# Substitutions in a nanobody against an XRE-family helix-turn-helix domain

A phenylalanine ends the target sequence, and its aromatic ring lies beside the first helix, in the site this nanobody is modelled to cover. The target is the helix-turn-helix domain of a bacterial DNA-binding transcriptional regulator of the XRE family.

Target sequence: MEKEPVLKAFGQRVRELRKKRNMSQEQLADLAGVHRTYIGMIERAEKNITLCNIERIAKALEVNIKDLF

Starting nanobody: QVQLQESGGGLVQAGGSLRLSCAASGRTSIIFEMGWYRQAPGKEREFVATITRVGITVYADSVKGRFTISRDNAKNTVYLQMNSLKPEDTAVYYCAAWTFRLIGGELILTGSSAYWGQGTQVTVSS

All structures and outcomes here come from computation, not from experiment. Residues are numbered sequentially along each chain, not by an antibody scheme.

In the starting model, all three of the nanobody's binding loops, CDR1 to CDR3, meet at that phenylalanine, target Phe69. CDR2 and part of the framework also lie along the target's first helix, between Pro5 and Arg13, while CDR3 makes backbone hydrogen bonds to target Ile49 and Leu51. Each trial makes substitutions in the best design so far and is compared with it.

1. What does E33K+T50L do? In the starting nanobody, Glu33 of CDR1 rests against target Val6, and framework Thr50 against target Pro5. The result is a predicted loss, so the starting design stays. The variant cannot be placed reliably on the target. A reversed charge or a bulkier side chain may fit poorly at the nonpolar start of the helix, but the two effects cannot be separated.

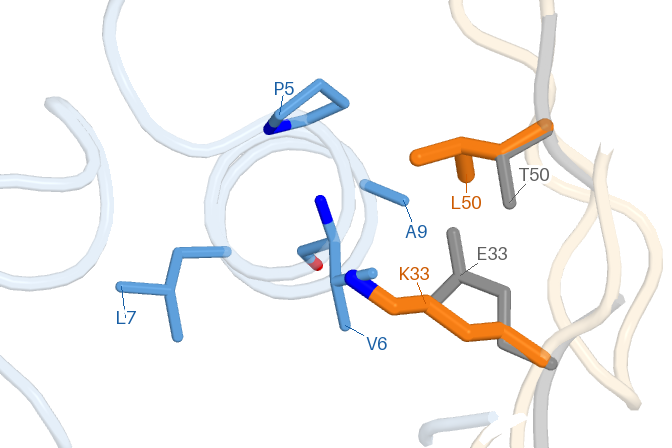
E33K+T50L is laid onto the earlier design's pose near target Pro5 and Val6, with old side chains in gray, new ones in orange and target residues in blue. In every panel, a dashed line is a polar contact in that particular model; some don't hold up in repeat predictions, and the text doesn't count them.

2. How does W98A+I108V fare? Both positions are in CDR3, where Trp98 contacts target Val6 and Ile108 lies against target Asn48 and Thr50. This pair also gives a predicted loss, and its binding geometry is uncertain. Both substitutions remove nonpolar bulk, which may leave gaps that nothing else in this design fills.

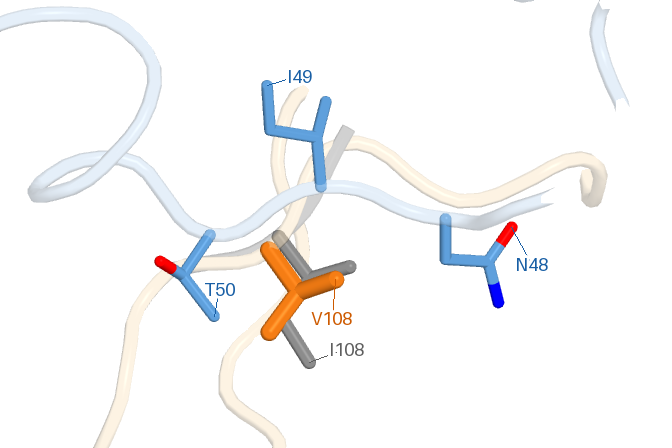
I108V is shown beside target Asn48, Ile49 and Thr50.

3. What happens with F32V+W98A? Phe32 in CDR1 touches target Val6 and Phe69, and the nanobody's Trp98 meets the same valine. A loss is predicted, and the starting design is kept. No dependable model of the complex emerges, though removing two aromatic rings at once could leave target Val6 poorly covered.

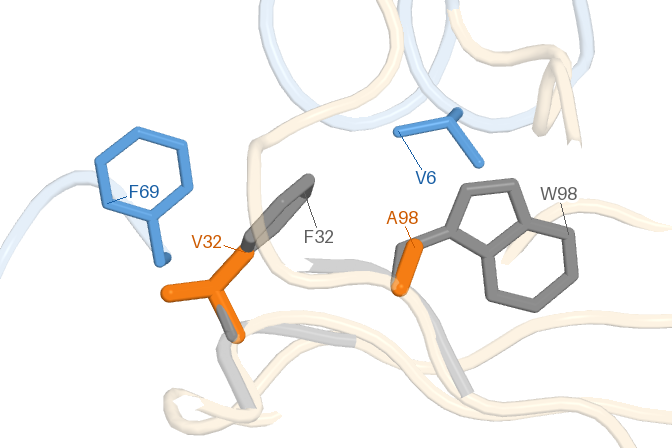
F32V+W98A is laid onto the earlier design's pose, with target Val6 and Phe69.

4. What about F32V+I56V? The nanobody's Phe32 spans target Val6 and Phe69, while Ile56 in CDR2 sits against target Ala9, Gln12 and Arg13. The pair brings a predicted gain and becomes the best design so far. Val32 keeps only target Phe69, and Val56 keeps target Ala9 and Arg13. Elsewhere, nanobody Thr50 leaves target Pro5 and nanobody Leu109 leaves target Phe10. These thinner contacts do not explain the gain, but F32V evidently fares better with I56V than with W98A.

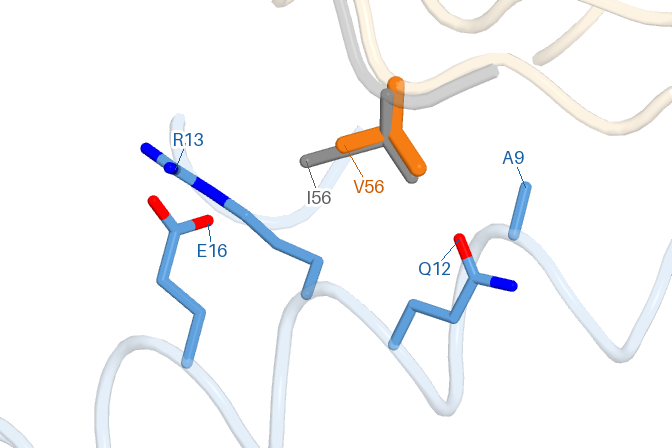
I56V is shown with target Ala9, Gln12, Arg13 and Glu16.

5. What follows from E33G+L107Y? The nanobody's Glu33 touches target Val6, and Leu107 in CDR3 both leans on target Leu51 and hydrogen-bonds to its backbone. A gain is predicted, and both substitutions are carried forward. Gly33 has no steady target contact, Tyr107 keeps both of the leucine's interactions, and framework Thr50 returns to target Pro5. Removing a charge beside a nonpolar patch may help, as may the broad tyrosine ring, but neither is tested alone.

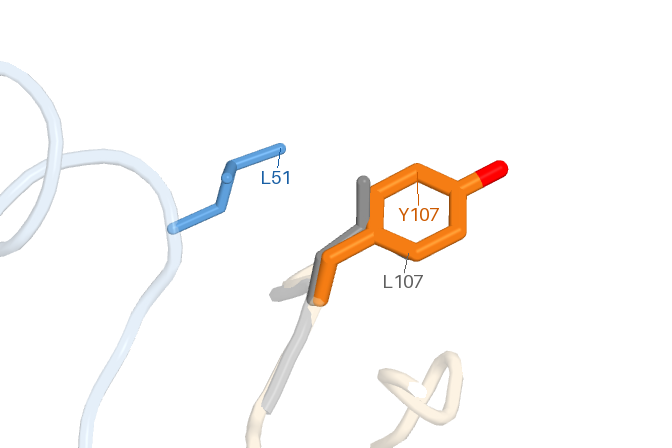
L107Y is shown next to target Leu51.

6. How does the design respond to V54I+L109N? Val54 in CDR2 contacts target Arg13, Asp67 and Phe69, with a backbone hydrogen bond to the last. Leu109 in CDR3 sits among target Val6, Leu7 and Phe69 and bonds to the backbone of target Ile49. The predicted loss is large, with no reliable placement of the nanobody. A polar asparagine in such nonpolar surroundings is a plausible cause, although the isoleucine could also crowd its site.

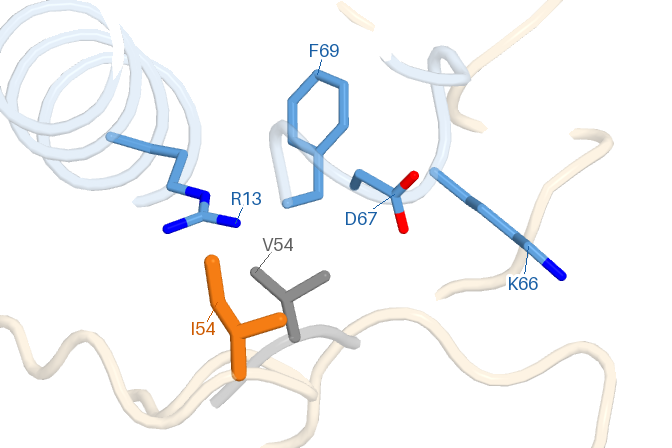
V54I is shown among target Arg13, Lys66, Asp67 and Phe69.

7. What is the effect of V32W+S112N? The nanobody's Val32 touches target Phe69, and Ser112 in CDR3 only grazes target Glu4. The variant shows a predicted loss. Trp32 reaches target Val6, Leu7 and Phe69, while Asn112 stays marginal. However, nanobody Thr52 loses target Phe69, and nanobody Leu109 trades target Leu7 and Phe69 for Phe10 and Ile54. The large ring seems to win its contacts by displacing its neighbours.

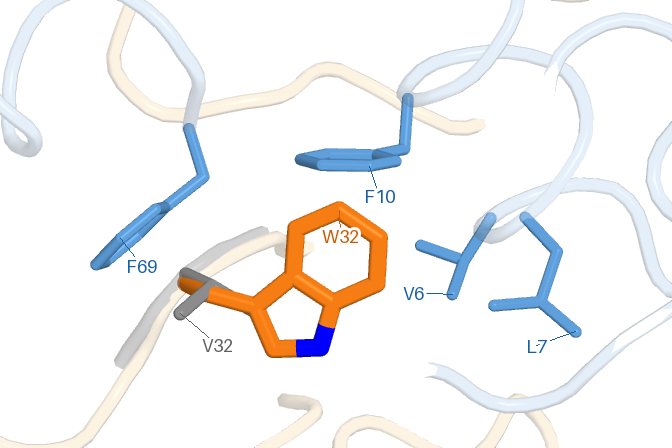
V32W is shown with target Val6, Leu7, Phe10 and Phe69.

8. Where does V58Y+G111V lead? Val58 in CDR2 lies on target Lys8 and Ala9, and Gly111 in CDR3 is just within reach of target Glu4, Val6 and Leu7. It leads to a large predicted loss, and the complex cannot be modelled with confidence. Both substitutions add bulk close to the first helix, so either could hold the two surfaces apart.

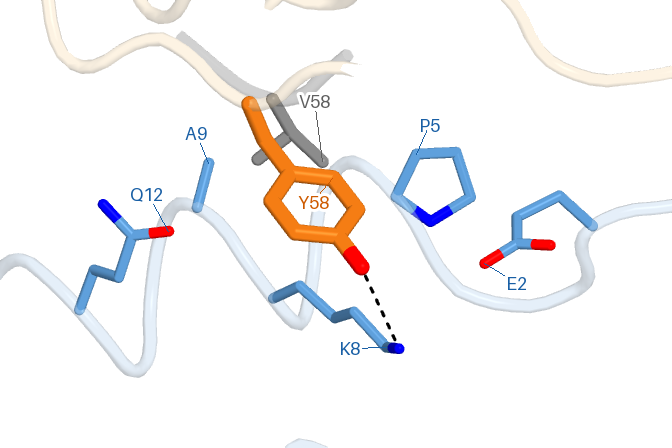
V58Y is shown near target Pro5, Lys8, Ala9 and Gln12.

9. What does V32Y+T110S change? The nanobody's Val32 contacts target Phe69, and Thr110 in CDR3 rests on target Asn48. The outcome is a predicted loss. Tyr32 adds target Val6, while Ser110 only brushes the asparagine. Nanobody Ile108 gains target Thr50 and nanobody Leu109 gains target Phe10, but that leucine and nanobody Thr52 both lose target Phe69. As with tryptophan, a large ring at position 32 may disturb how its neighbours meet the phenylalanine.

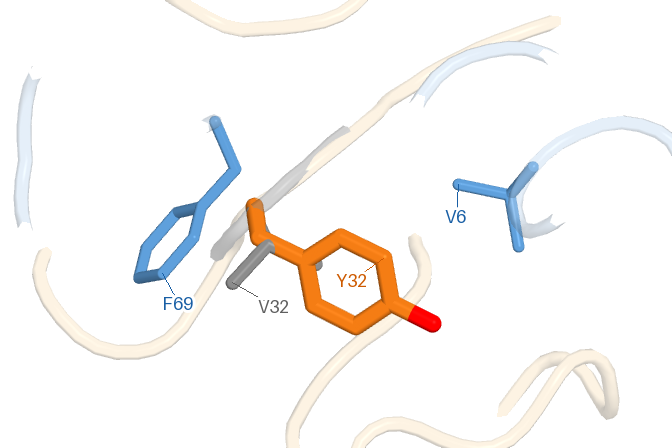
V32Y is shown beside target Val6 and Phe69.

10. How does W98M+G111K compare? The nanobody's Trp98 lies against target Val6, and its Gly111 skims target Glu4, Val6 and Leu7. A large loss is predicted. Met98 still touches the valine, and Lys111 meets target Glu4 without forming a salt bridge. The lysine may be hard to accommodate where there was no side chain, or the methionine may cover the valine less well than the ring did.

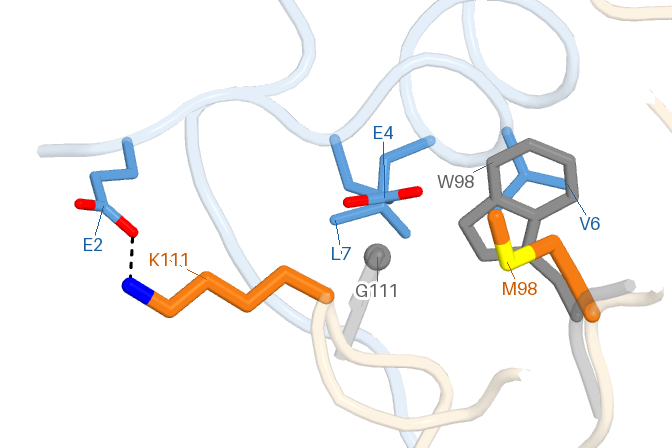
W98M+G111K is shown with target Glu2, Glu4, Val6 and Leu7.

11. What comes of V54R+T110S? The nanobody's Val54 fits among target Arg13, Asp67 and Phe69, and its Thr110 touches target Asn48. The pair produces a large predicted loss and no trustworthy pose. An arginine could in principle pair with target Asp67, but it would also bring a long, positive side chain close to target Arg13, which may be the greater cost.

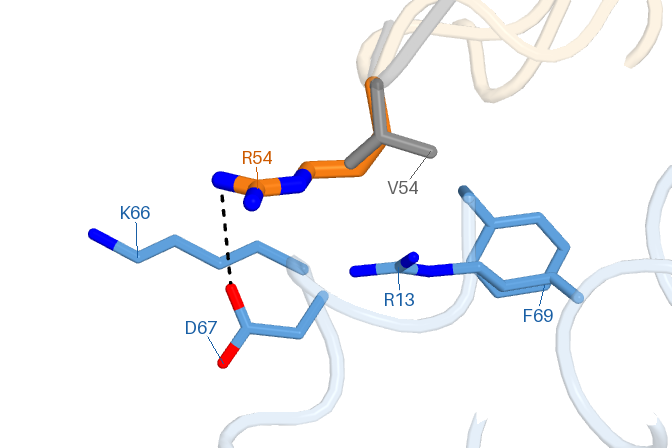
V54R is shown among target Arg13, Lys66, Asp67 and Phe69.

12. What about V54E+T57E? The nanobody's Val54 again starts against target Arg13, Asp67 and Phe69, while Thr57 in CDR2 has only a glancing contact with target Gln12. Here too the predicted loss is large. Glu54 keeps the backbone bond to target Phe69 and forms a salt bridge with target Arg13, but it sits near the like charge of target Asp67. Glu57 remains peripheral, and nanobody Ile108 gains target Thr50. Repulsion and the cost of taking a charge out of water may outweigh the salt bridge.

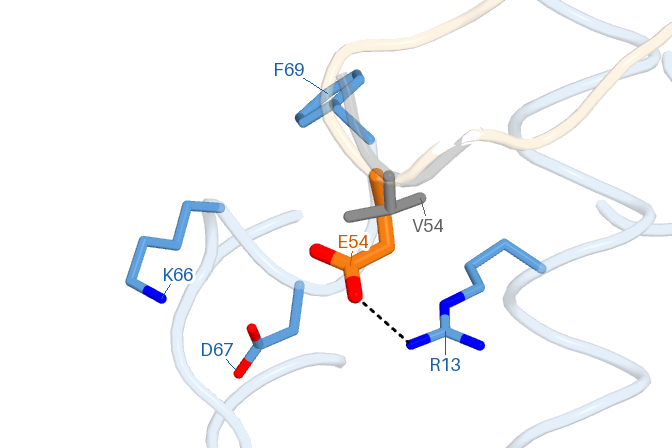
V54E is shown with target Arg13, Lys66, Asp67 and Phe69.

13. How does V56F+G111I fare? In the best design so far, Val56 contacts target Ala9, Gln12 and Arg13, and Gly111 lightly touches target Glu4, Val6 and Leu7. The answer is a large predicted loss, with the nanobody's position left uncertain. The ring may be too big to lie against the helix, and isoleucine at 111 may crowd the target as valine and lysine perhaps do.

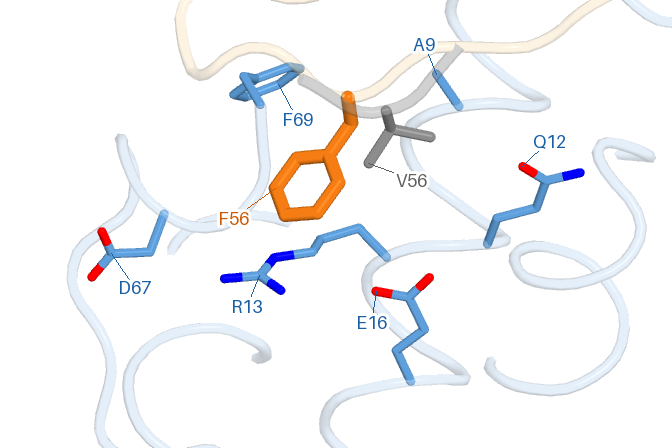
V56F is shown near target Ala9, Gln12, Arg13 and Glu16.

14. What happens with V56W+T110S? The nanobody's Val56 lies on target Ala9, Gln12 and Arg13, and its Thr110 on target Asn48. This variant also suffers a large predicted loss and yields no dependable structure. T110S accompanies a smaller loss in trial 9, which casts suspicion on the tryptophan without isolating it. This face of the helix probably suits a compact side chain.

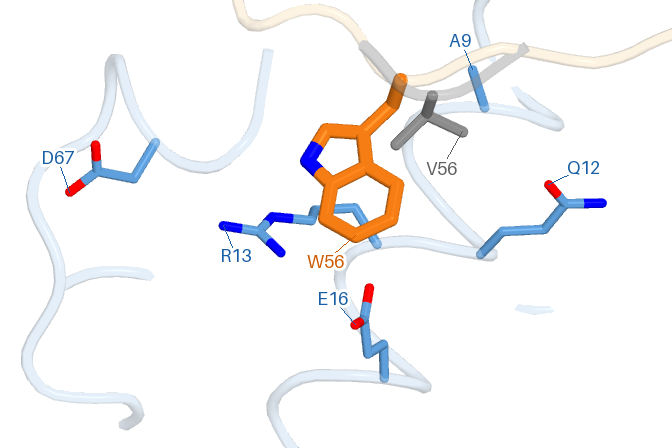
V56W is shown with target Ala9, Gln12, Arg13, Glu16 and Asp67.

15. What does E106I+L109R do? Glu106 in CDR3 just reaches target Thr50, while nanobody Leu109 nestles against target Val6, Leu7 and Phe69 and bonds to the backbone of target Ile49. A large loss is predicted, and the new contacts cannot be read reliably. Like asparagine in trial 6, arginine at 109 would put a polar group among nonpolar side chains, making it the likelier cause.

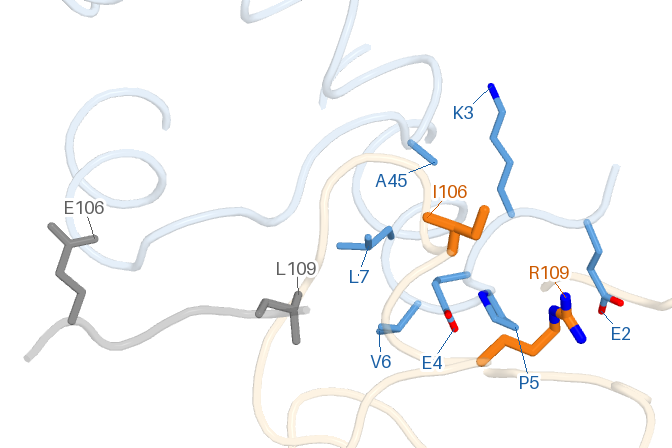
E106I+L109R is laid onto the earlier design's pose, with target residues including Glu4, Val6 and Leu7.

16. What is the effect of T52L+W98A? Thr52 in CDR2 touches target Phe69, and nanobody Trp98 touches target Val6. The pair gives a large predicted gain and becomes the best design so far. Leu52 spans target Ala9 and Phe69, Ala98 still contacts target Val6, and nanobody Leu109 gains target Phe10 and Ile54. Leucine plausibly fills nonpolar space between the first helix and the terminal phenylalanine. W98A is part of losses in trials 2 and 3, so its effect may depend on its neighbours.

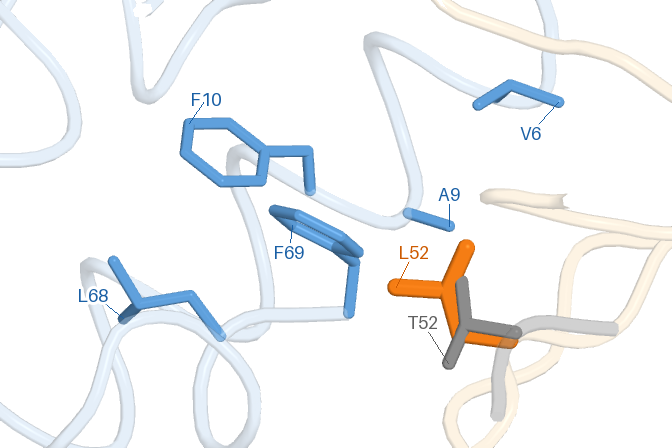
T52L is shown among target Val6, Ala9, Phe10, Leu68 and Phe69.

17. How does L52T+I108V compare? The nanobody's Leu52 contacts target Ala9 and Phe69, while its Ile108 now only skirts target Asn48, Ile49 and Thr50. The result is a large predicted loss. Thr52 keeps the phenylalanine but gives up the alanine, and Val108 settles against target Asn48. This supports a role for leucine at 52, although I108V, also part of the loss in trial 2, may contribute.

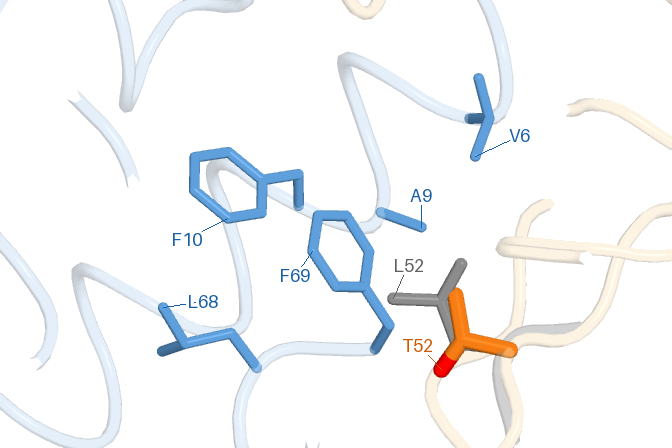
L52T is shown among target Val6, Ala9, Phe10, Leu68 and Phe69.

18. What follows from R53Y+A98V? Arg53 in CDR2 makes faint contact with target Phe69, and nanobody Ala98 sits against target Val6. The predicted loss is large. Tyr53 gains a backbone hydrogen bond to the phenylalanine, and Val98 keeps the alanine's contact. In CDR3, Glu106 meets target Thr50, and Thr110 and Gly111 hydrogen-bond to target Glu4, but Leu109 loses target Leu7 and Ile54 and Thr110 leaves target Asn48. The new polar bonds may be poor compensation for loosening the leucine.

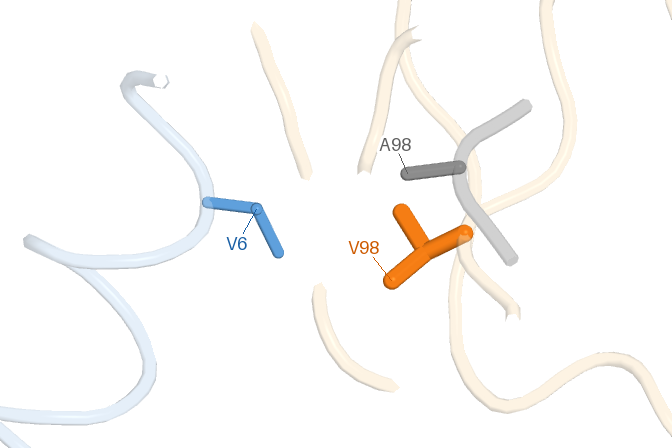
A98V is shown next to target Val6.

19. What comes of V58E+G111P? The nanobody's Val58 rests on target Lys8 and Ala9, and its Gly111 grazes target Glu4, Val6 and Leu7. Another large loss is predicted. Glu58 keeps both contacts and adds a salt bridge to the lysine, while Pro111 lies against target Glu4. Meanwhile nanobody Leu109 loses target Phe10 and Ile54, and nanobody Thr110 loses target Asn48. Proline may distort CDR3, which would fit the large loss accompanying every replacement of Gly111, though none is tested alone.

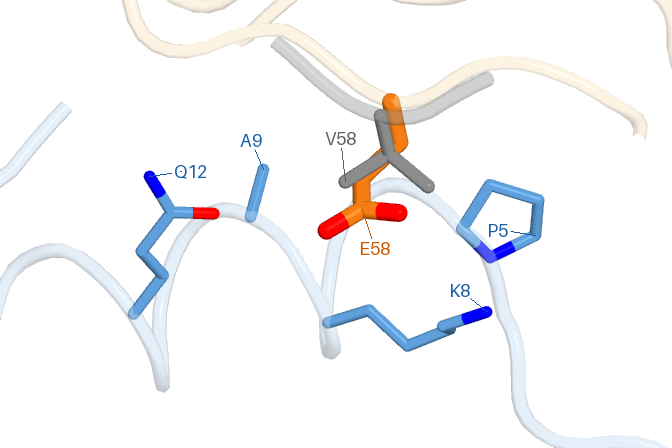
V58E is shown with target Pro5, Lys8, Ala9 and Gln12.

The best design overall comes from trial 16. It carries F32V+E33G+T52L+I56V+W98A+L107Y, has a confidently modelled interface and represents a large predicted gain over the start.

Final nanobody: QVQLQESGGGLVQAGGSLRLSCAASGRTSIIVGMGWYRQAPGKEREFVATILRVGVTVYADSVKGRFTISRDNAKNTVYLQMNSLKPEDTAVYYCAAATFRLIGGEYILTGSSAYWGQGTQVTVSS

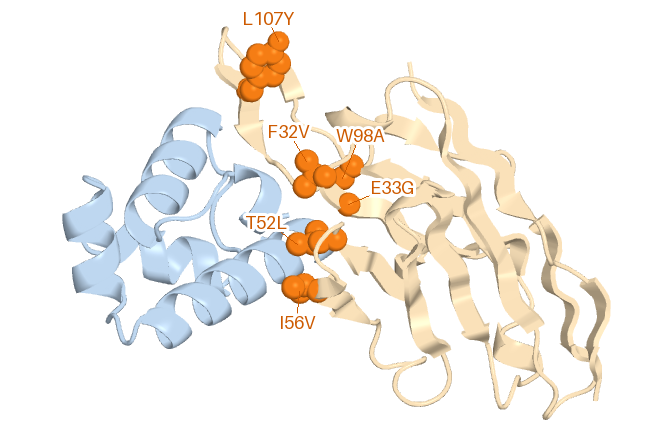
The whole final complex is shown with the target in pale blue, the nanobody in pale orange and the side chains that differ from the start as orange spheres.

Against this target, the predictions favor closely fitted nonpolar side chains around Phe69 and along the first helix. In CDR2, Leu52 bridges target Ala9 and Phe69, and compact valines at 54, 56 and 58 follow the helix. Framework Phe47 and Thr50 cover target Pro5. In CDR3, Phe100 meets target Leu51, Ile54 and Phe69, and Leu109 reaches target Leu7, Phe10 and Ile54. The backbones of nanobody Tyr107 and Leu109 bond to target Leu51 and Ile49, respectively.

Around these contacts, the predictions favor small nanobody residues: valine at 32, glycine at 33 and 111, and alanine at 98 in the company of Leu52. Because substitutions come in pairs, each single-position preference is an inference. The patterns argue against polar side chains at 109, either charge at 54, aromatic rings at 32, 56 or 58, and replacing Gly111. They also suggest that an added salt bridge or hydrogen bond is not worth disturbing the nonpolar fit.